# Editing a minibinder against a GGDEF domain-containing protein

The target is a GGDEF domain-containing protein from Aquificota.

Target sequence: MSEEHIYDFEVFRALVELEINRIKRYKKSNTFSIAFLYAPNLAKEIEEKKPKGLDIVFKIKSHLRSTDVITPVEEDFVFLFFPETGKKDVEKAIERIKKVFKDKEIIEGIASYPDDGKDKYQLFNKLVDIMNKKLIPVIELSSEEH

Starting binder: MKKRKRKKISKKAWRVIEILLIFIYPFLSHDGVGFDEEDFEELIKKVENAKSATEALDPIQDFLEEKSKKKQ

Predicted structure:
């Protein structure tokens, strides 16, 4: 059983691409989802609490299935990959995560294959669209803080 | 490399935009179809000329949409 279930974004991208190719090759009616989670000051908390800062990422992962993937924190983000999981079930998983982190204002975006896109560009574009509409306004309001 | 400073976009919003650009670049280099660095440089220029975070994200979304169409 591996202790390291945290993968950088290049691995995350490769998993998405491979999953799409696998579904197309075997002609199975499968779904998967990708998501981002943003939490203000997450990167700062991790840096200040080294080496315990990774506990936050491991705690998120502990509420996911063993097959679900989380990236390291980059600029207050983590990205998630949910194989064989539709949007409704991802919403439930993210709601569990939000309950665990009551003191954090978590903002998420979800893109599910094939409903939100049939290639990596369309899926990631859906996440960017959600960032533009939901996340950027919140980030800019929080940066006005004294 | 000597660019005007990003006056109207917050530092945190620029970090998001920079992350997206960093994540998009490997998509292009691993496609197996010819990747033209000129296309990415044009995207960077549009992002750098943006006057707001939304204006910076619009060309990113357009770029992803265009690449999706070419792949199909």
């Amino acid at each position: 059983m591996s202790e390291e279930h945290i993968y950088d974004f290049e691995v995350f991208r490769a998993l998405v691409e491979l999953e799409i190719n696998r579904i197309k090759r075997y002609k199975k009616s499968n779904t998967f989802s990708i998501a981002f989670l943003y939490a203000p000051n997450l990167a700062k908390e991790i840096e200040e609490k080294k080496p315990k800062g990774l506990d936050i990422v491991f705690k998120i992962k502990s509420h996911l299935r063993s097959t679900d993937v989380i990236t390291p924190v980059e600029e207050d983000f983590v990205f998630l990959f949910f194989p064989e999981t539709g949007k409704k079930d991802v919403e439930k998983a993210i709601e569990r995560i939000k309950k665990v982190f009551k003191d954090k204002e978590i903002i998420e975006g979800i893109a599910s294959y094939p409903d939100d896109g049939k290639d990596k560009y369309q899926l990631f574009n859906k996440l960017v669209d959600i960032m533009n509409k939901k996340l950027i306004p919140v980030i800019e309001l929080s940066s006005e803080e004294h | 490399m000597k660019k005007r400073k990003r006056k109207k976009i917050s530092k945190k919003a620029w970090r998001v935009i920079e992350i997206l650009l960093i994540f998009i670049y490997p998509f292009l280099s691993h496609d197996g179809v010819g990747f033209d660095e000129e296309d990415f440089e044009e995207l960077i220029k549009k992002v750098e000329n943006a006057k707001s975070a939304t204006e910076a994200l619009d060309p990113i979304q357009d770029f992803l949409e265009e690449k999706s169409k070419k792949k199909q």

Every structure and outcome here is a computed prediction, and none comes from a binding experiment.

## Round 1: F23W

F23, in the binder's helix 1, rests against target F9, F79 and F124. What does tryptophan do here?

It is predicted to improve binding, and this design becomes the baseline, the best so far. W23 touches target F9, F77 and F79, so its broader ring probably fills this aromatic patch better.

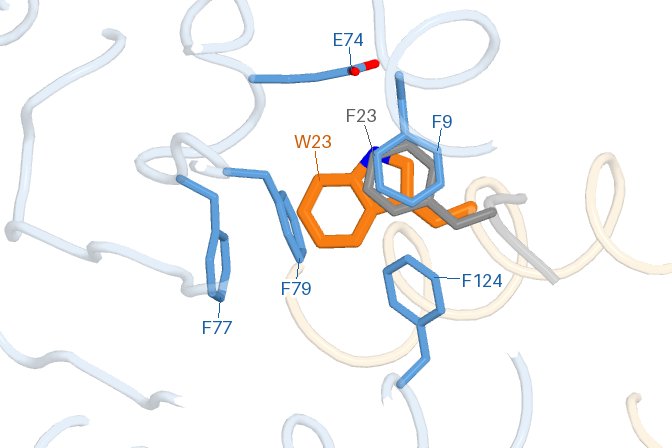
F23W beside target F9, F77, F79 and F124, with the old side chain gray, the new one orange and target residues blue. Here and below, any dashes link polar atoms that lie close in one sampled model; the text counts only contacts that most of the models share.

## Round 2: A13K and I19N

In helix 1, binder A13 grazes target I136, I139 and E140, while binder I19 meets target E75. How do lysine and asparagine fare?

The pair is predicted to bind far worse and is dropped. No reliable complex emerges, so contacts cannot show which edit is responsible.

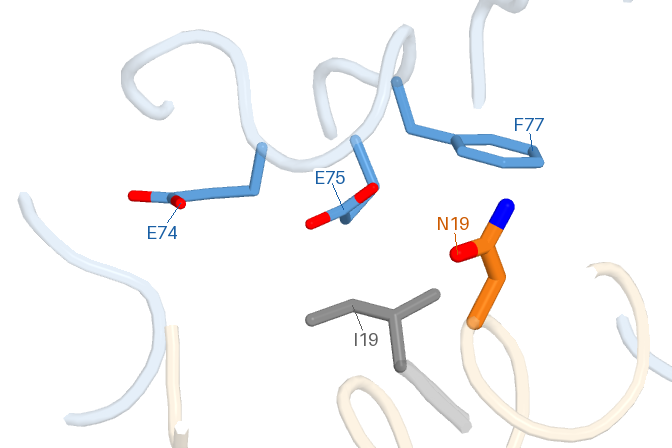
I19N near target E74, E75 and F77.

## Round 3: Q61N and K67M

In helix 3, binder Q61 hydrogen-bonds to target N125 and D129 and touches V128; binder K67 lies against target Y121. What follows from asparagine and methionine?

Predicted binding is about the same, so the baseline stays. The shorter N61 keeps only target N125, and M67 still meets target Y121, suggesting that contact needs no charge.

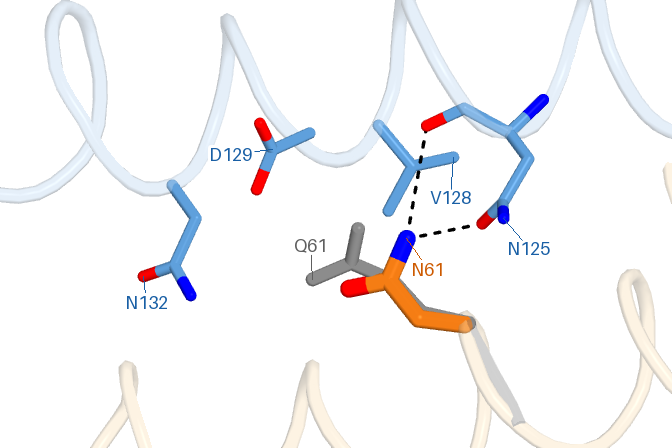
Q61N with target N125, V128 and D129.

## Round 4: A53K

Binder A53, in helix 3, touches target I136. What if it becomes lysine?

The edit is predicted to impair binding severely and is discarded. Lysine's charge may sit poorly beside the nonpolar isoleucine, but without a dependable model of the complex, the cause is uncertain.

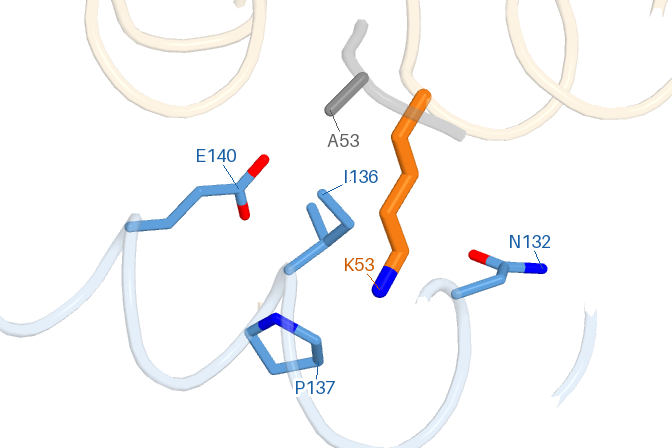
A53K near target N132, I136 and E140.

## Round 5: P26R and K71A

Binder P26, in helix 1, brushes target E10 and R13; binder K71, in helix 3, contacts target Y121. How do arginine and alanine compare?

This design is predicted to bind better, and both edits join the baseline. R26 forms salt bridges with target E10 and E74 and leans on F9, while A71 scarcely reaches target Y121. Charge pairing is a plausible cause, though neither edit is tested alone.

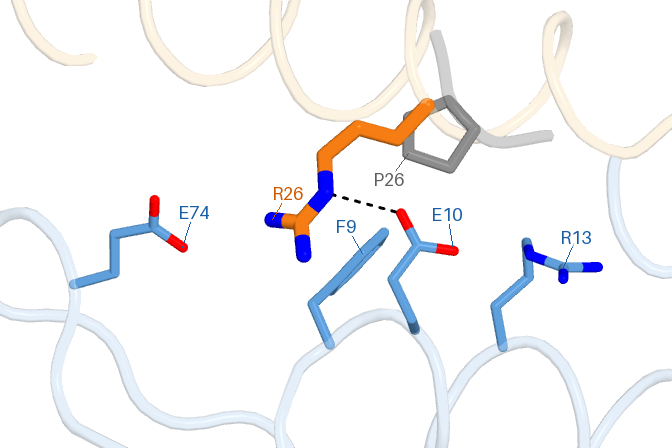
P26R among target F9, E10, R13 and E74.

## Round 6: L20Y and W23G

In helix 1, binder L20 contacts target F124, V128 and M131; binder W23 now covers the aromatic patch and hydrogen-bonds to target E74. What happens with tyrosine and glycine?

Together they are predicted to impair binding greatly, and neither is kept. Y20 additionally reaches target F79 and L127, but G23 only skims target F124. Tyrosine probably cannot make up for the missing tryptophan ring, and may itself crowd the site.

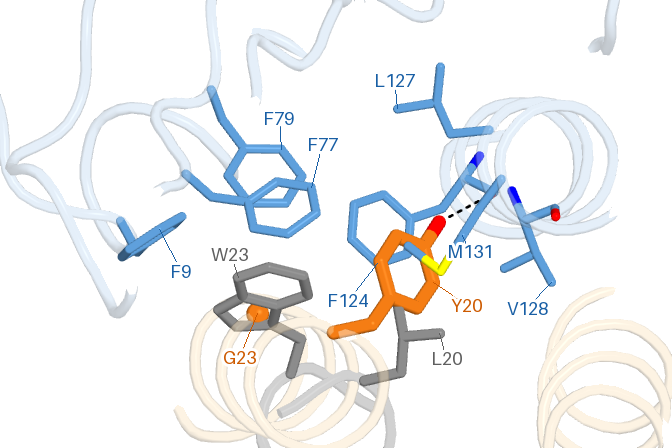
L20Y and W23G with target F9, F77, F79, F124, V128 and M131.

## Round 7: L64A

Binder L64, in helix 3, lies against target N125. What does trimming it to alanine do?

The binder is predicted to bind much worse, so leucine stays. A64 touches target F124, but hydrogen bonds from binder W23 to target E74 and binder Q61 to target N125 disappear. Leucine's bulk may help seat both helices.

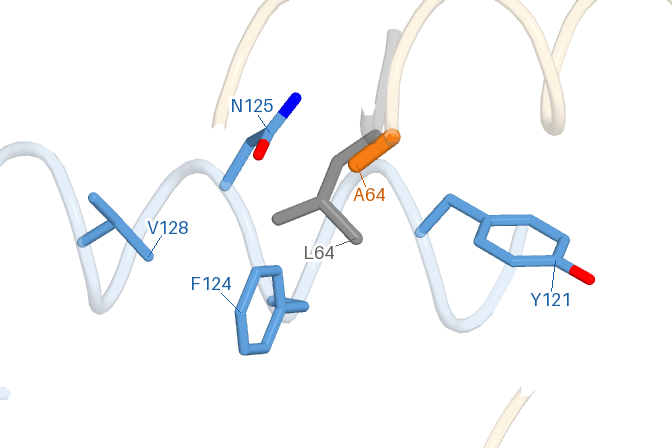
L64A beside target Y121, F124 and N125.

## Round 8: S68D and Q72E

Binder S68, in helix 3, hydrogen-bonds to target D119 and Q122; the binder's terminal Q72 has no lasting partner. What if both become acidic?

The edits are predicted to impair binding sharply and are set aside. D68 still bonds to target Q122 but brings negative charge close to D119, while binder E72 remains free. Repulsion at position 68 is the likelier cause, though the edits are not separated.

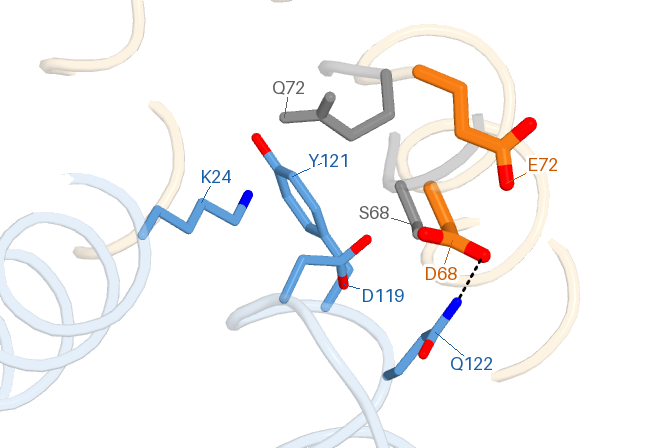
S68D and Q72E with target K24, D119 and Q122.

## Round 9: A71V and Q72V

At the binder's tail, A71 lightly touches target Y121, and binder Q72 holds no regular contact. How does valine at both positions fare?

Predicted binding hardly moves, and the baseline stands. V71 meets target D119 and Y121, and V72 grazes target K24. Contacts this near the chain's end may contribute little.

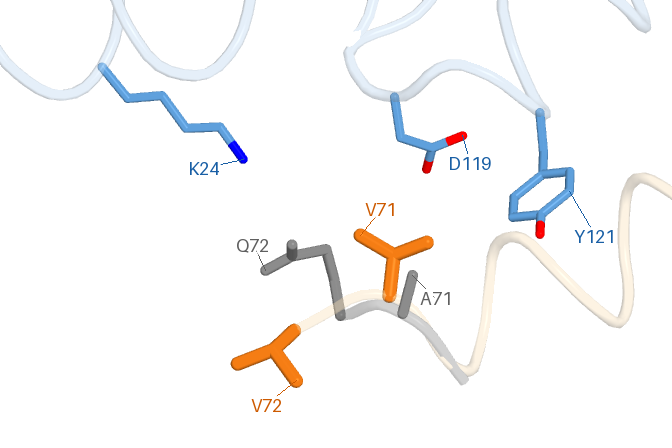
A71V and Q72V near target K24, D119 and Y121.

## Round 10: I19S and L57F

Binder I19 touches target E75, and binder L57, in helix 3, touches target N132 and I136. What do serine and phenylalanine bring?

They are predicted to improve binding and are carried forward. S19 still meets target E75, while F57 adds target V128 and M131 to leucine's partners. Wider hydrophobic coverage may outweigh a lost hydrogen bond from binder T54 to target N132, though serine could also contribute.

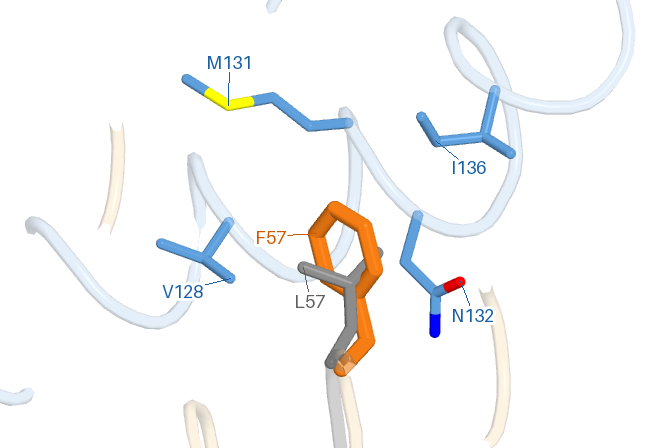
L57F against target V128, M131, N132 and I136.

## Round 11: W23Y

Binder W23 contacts target F9, F77, F79 and F124 and hydrogen-bonds to E74. How does tyrosine compare?

It is predicted to bind about equally well, so W23 remains. Y23 touches target F9, F77 and F79 and bonds to the E74 backbone. Either large ring with a hydrogen-bond donor seems to suit this patch.

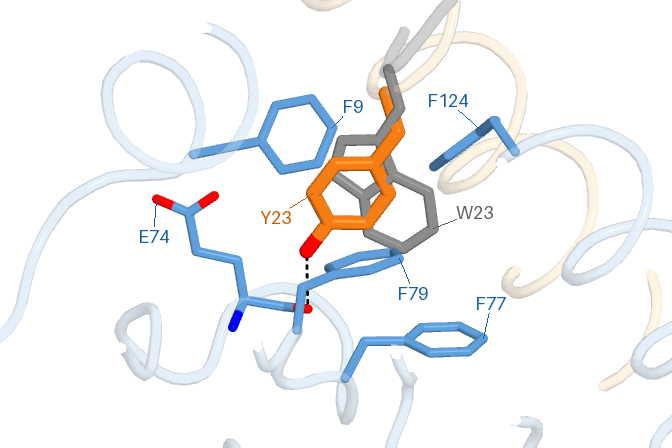
W23Y with target F9, E74, F77 and F79.

## Round 12: W23Y and Q61S

Binder W23 occupies the aromatic patch, and binder Q61 spans target N125, V128 and D129. What if tyrosine at 23 comes with serine at 61?

Predicted binding is essentially unchanged, and neither edit is adopted. Y23 repeats its previous contacts, while S61 bonds only to target N125. Glutamine's longer reach appears dispensable.

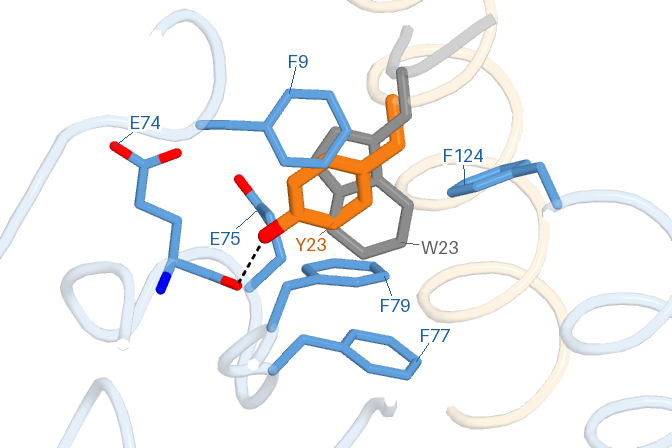
W23Y among target F9, E74, E75, F77 and F79.

## Round 13: K67L

Binder K67 lies along target Y121. What is the effect of leucine?

The design is predicted to bind much as before, so K67 stays. L67 meets the same ring, as methionine does, suggesting that a hydrocarbon stretch is enough.

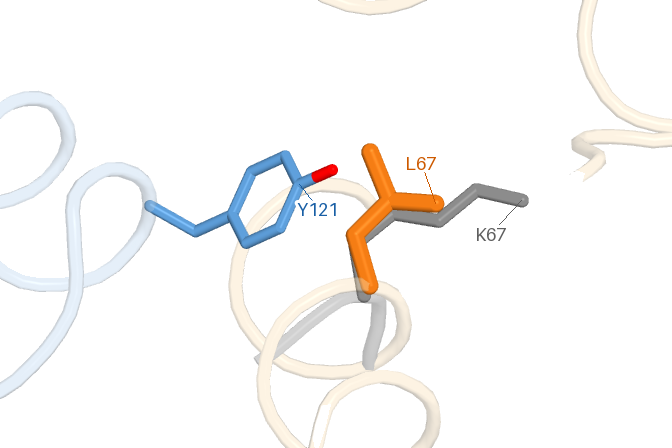
K67L beside target Y121.

## Round 14: H30K and E65Q

Binder H30, in a loop, touches target R13; binder E65, in helix 3, just reaches target N125. What comes of lysine and glutamine?

Predicted binding stays level, and the baseline holds. Each new residue keeps its predecessor's contact, which may explain the lack of effect.

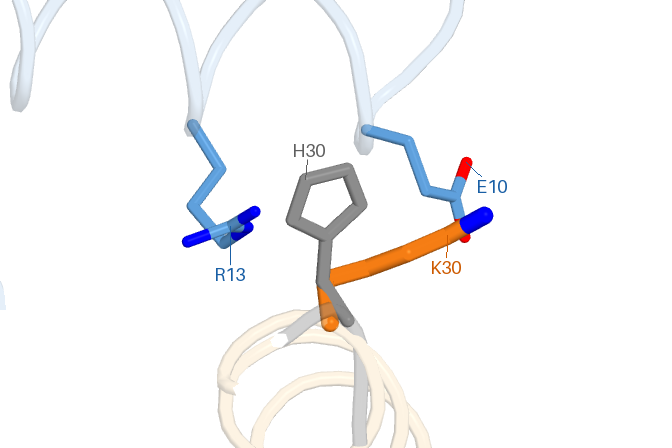
H30K near target E10 and R13.

## Round 15: V16G and F27Y

In helix 1, binder V16 contacts target F77 and I136; binder F27 nestles among target F9, R13, K120, Y121 and F124. How do glycine and tyrosine fare?

This pair is predicted to bind far worse and is rejected. G16 loses valine's contacts, while Y27 trades target Y121 for F12. Glycine may leave a gap and loosen the helix, but tyrosine's hydroxyl could also be costly.

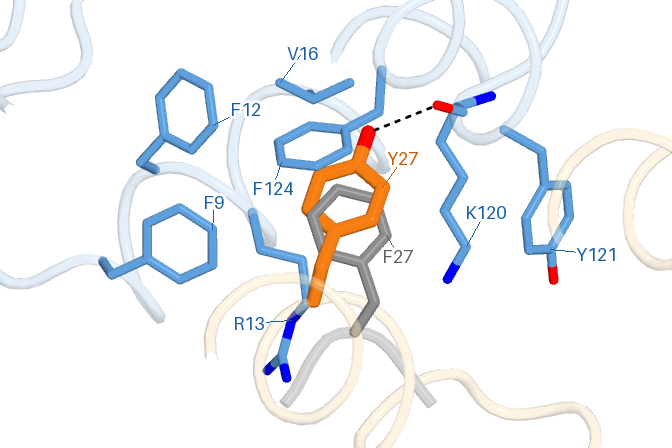
F27Y among target F9, F12, R13, K120, Y121 and F124.

## Round 16: L28I and A53Q

Binder L28, in helix 1, touches target Y121; binder A53 now only brushes target I136 and E140. What do isoleucine and glutamine do?

They are predicted to improve binding, and both enter the baseline. I28 keeps target Y121, while Q53 hydrogen-bonds to the side chain and backbone of target N132 and rests on I136. A neutral amide may suit this spot where lysine does not, though I28 could share the credit.

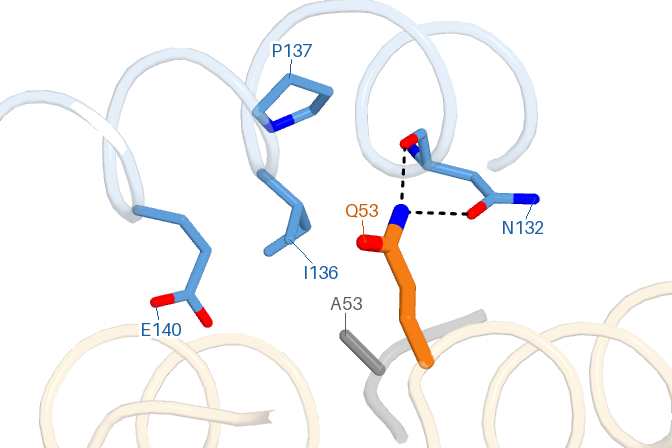
A53Q with target N132, I136 and E140.

## The resulting design

The best design carries I19S, F23W, P26R, L28I, A53Q, L57F and K71A, and is predicted to bind far better than the start.

Final sequence: MKKRKRKKISKKAWRVIESLLIWIYRFISHDGVGFDEEDFEELIKKVENAKSQTEAFDPIQDFLEEKSKKAQ

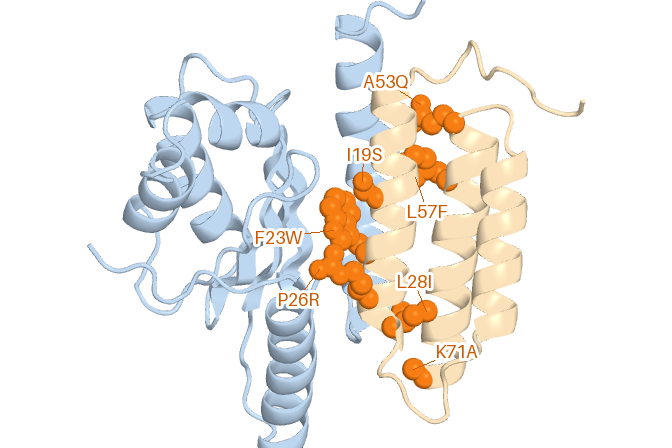
The final complex, with the target pale blue, the binder pale orange and side chains that differ from the start as orange spheres.

## What this target wants

The predictions favor a hydrophobic core formed by binder helices 1 and 3. The clearest preferences are tryptophan or tyrosine at 23, against target F9, F77 and F79, and leucine over alanine at 64. Binder V16, L20, F27 and F57 complete the core, though their evidence comes from paired edits.

Around it, the favored designs place arginine at 26 near target E10 and E74, glutamine at 53 beside target N132, and serine at 68 by target D119. Binder position 61 accepts shorter polar side chains that still bond to target N125, and binder positions 30, 65 and 67 appear tolerant.

The predictions argue against shrinking the core to glycine or alanine, against lysine at 53 or the A13K and I19N pair, and probably against an acid facing target D119.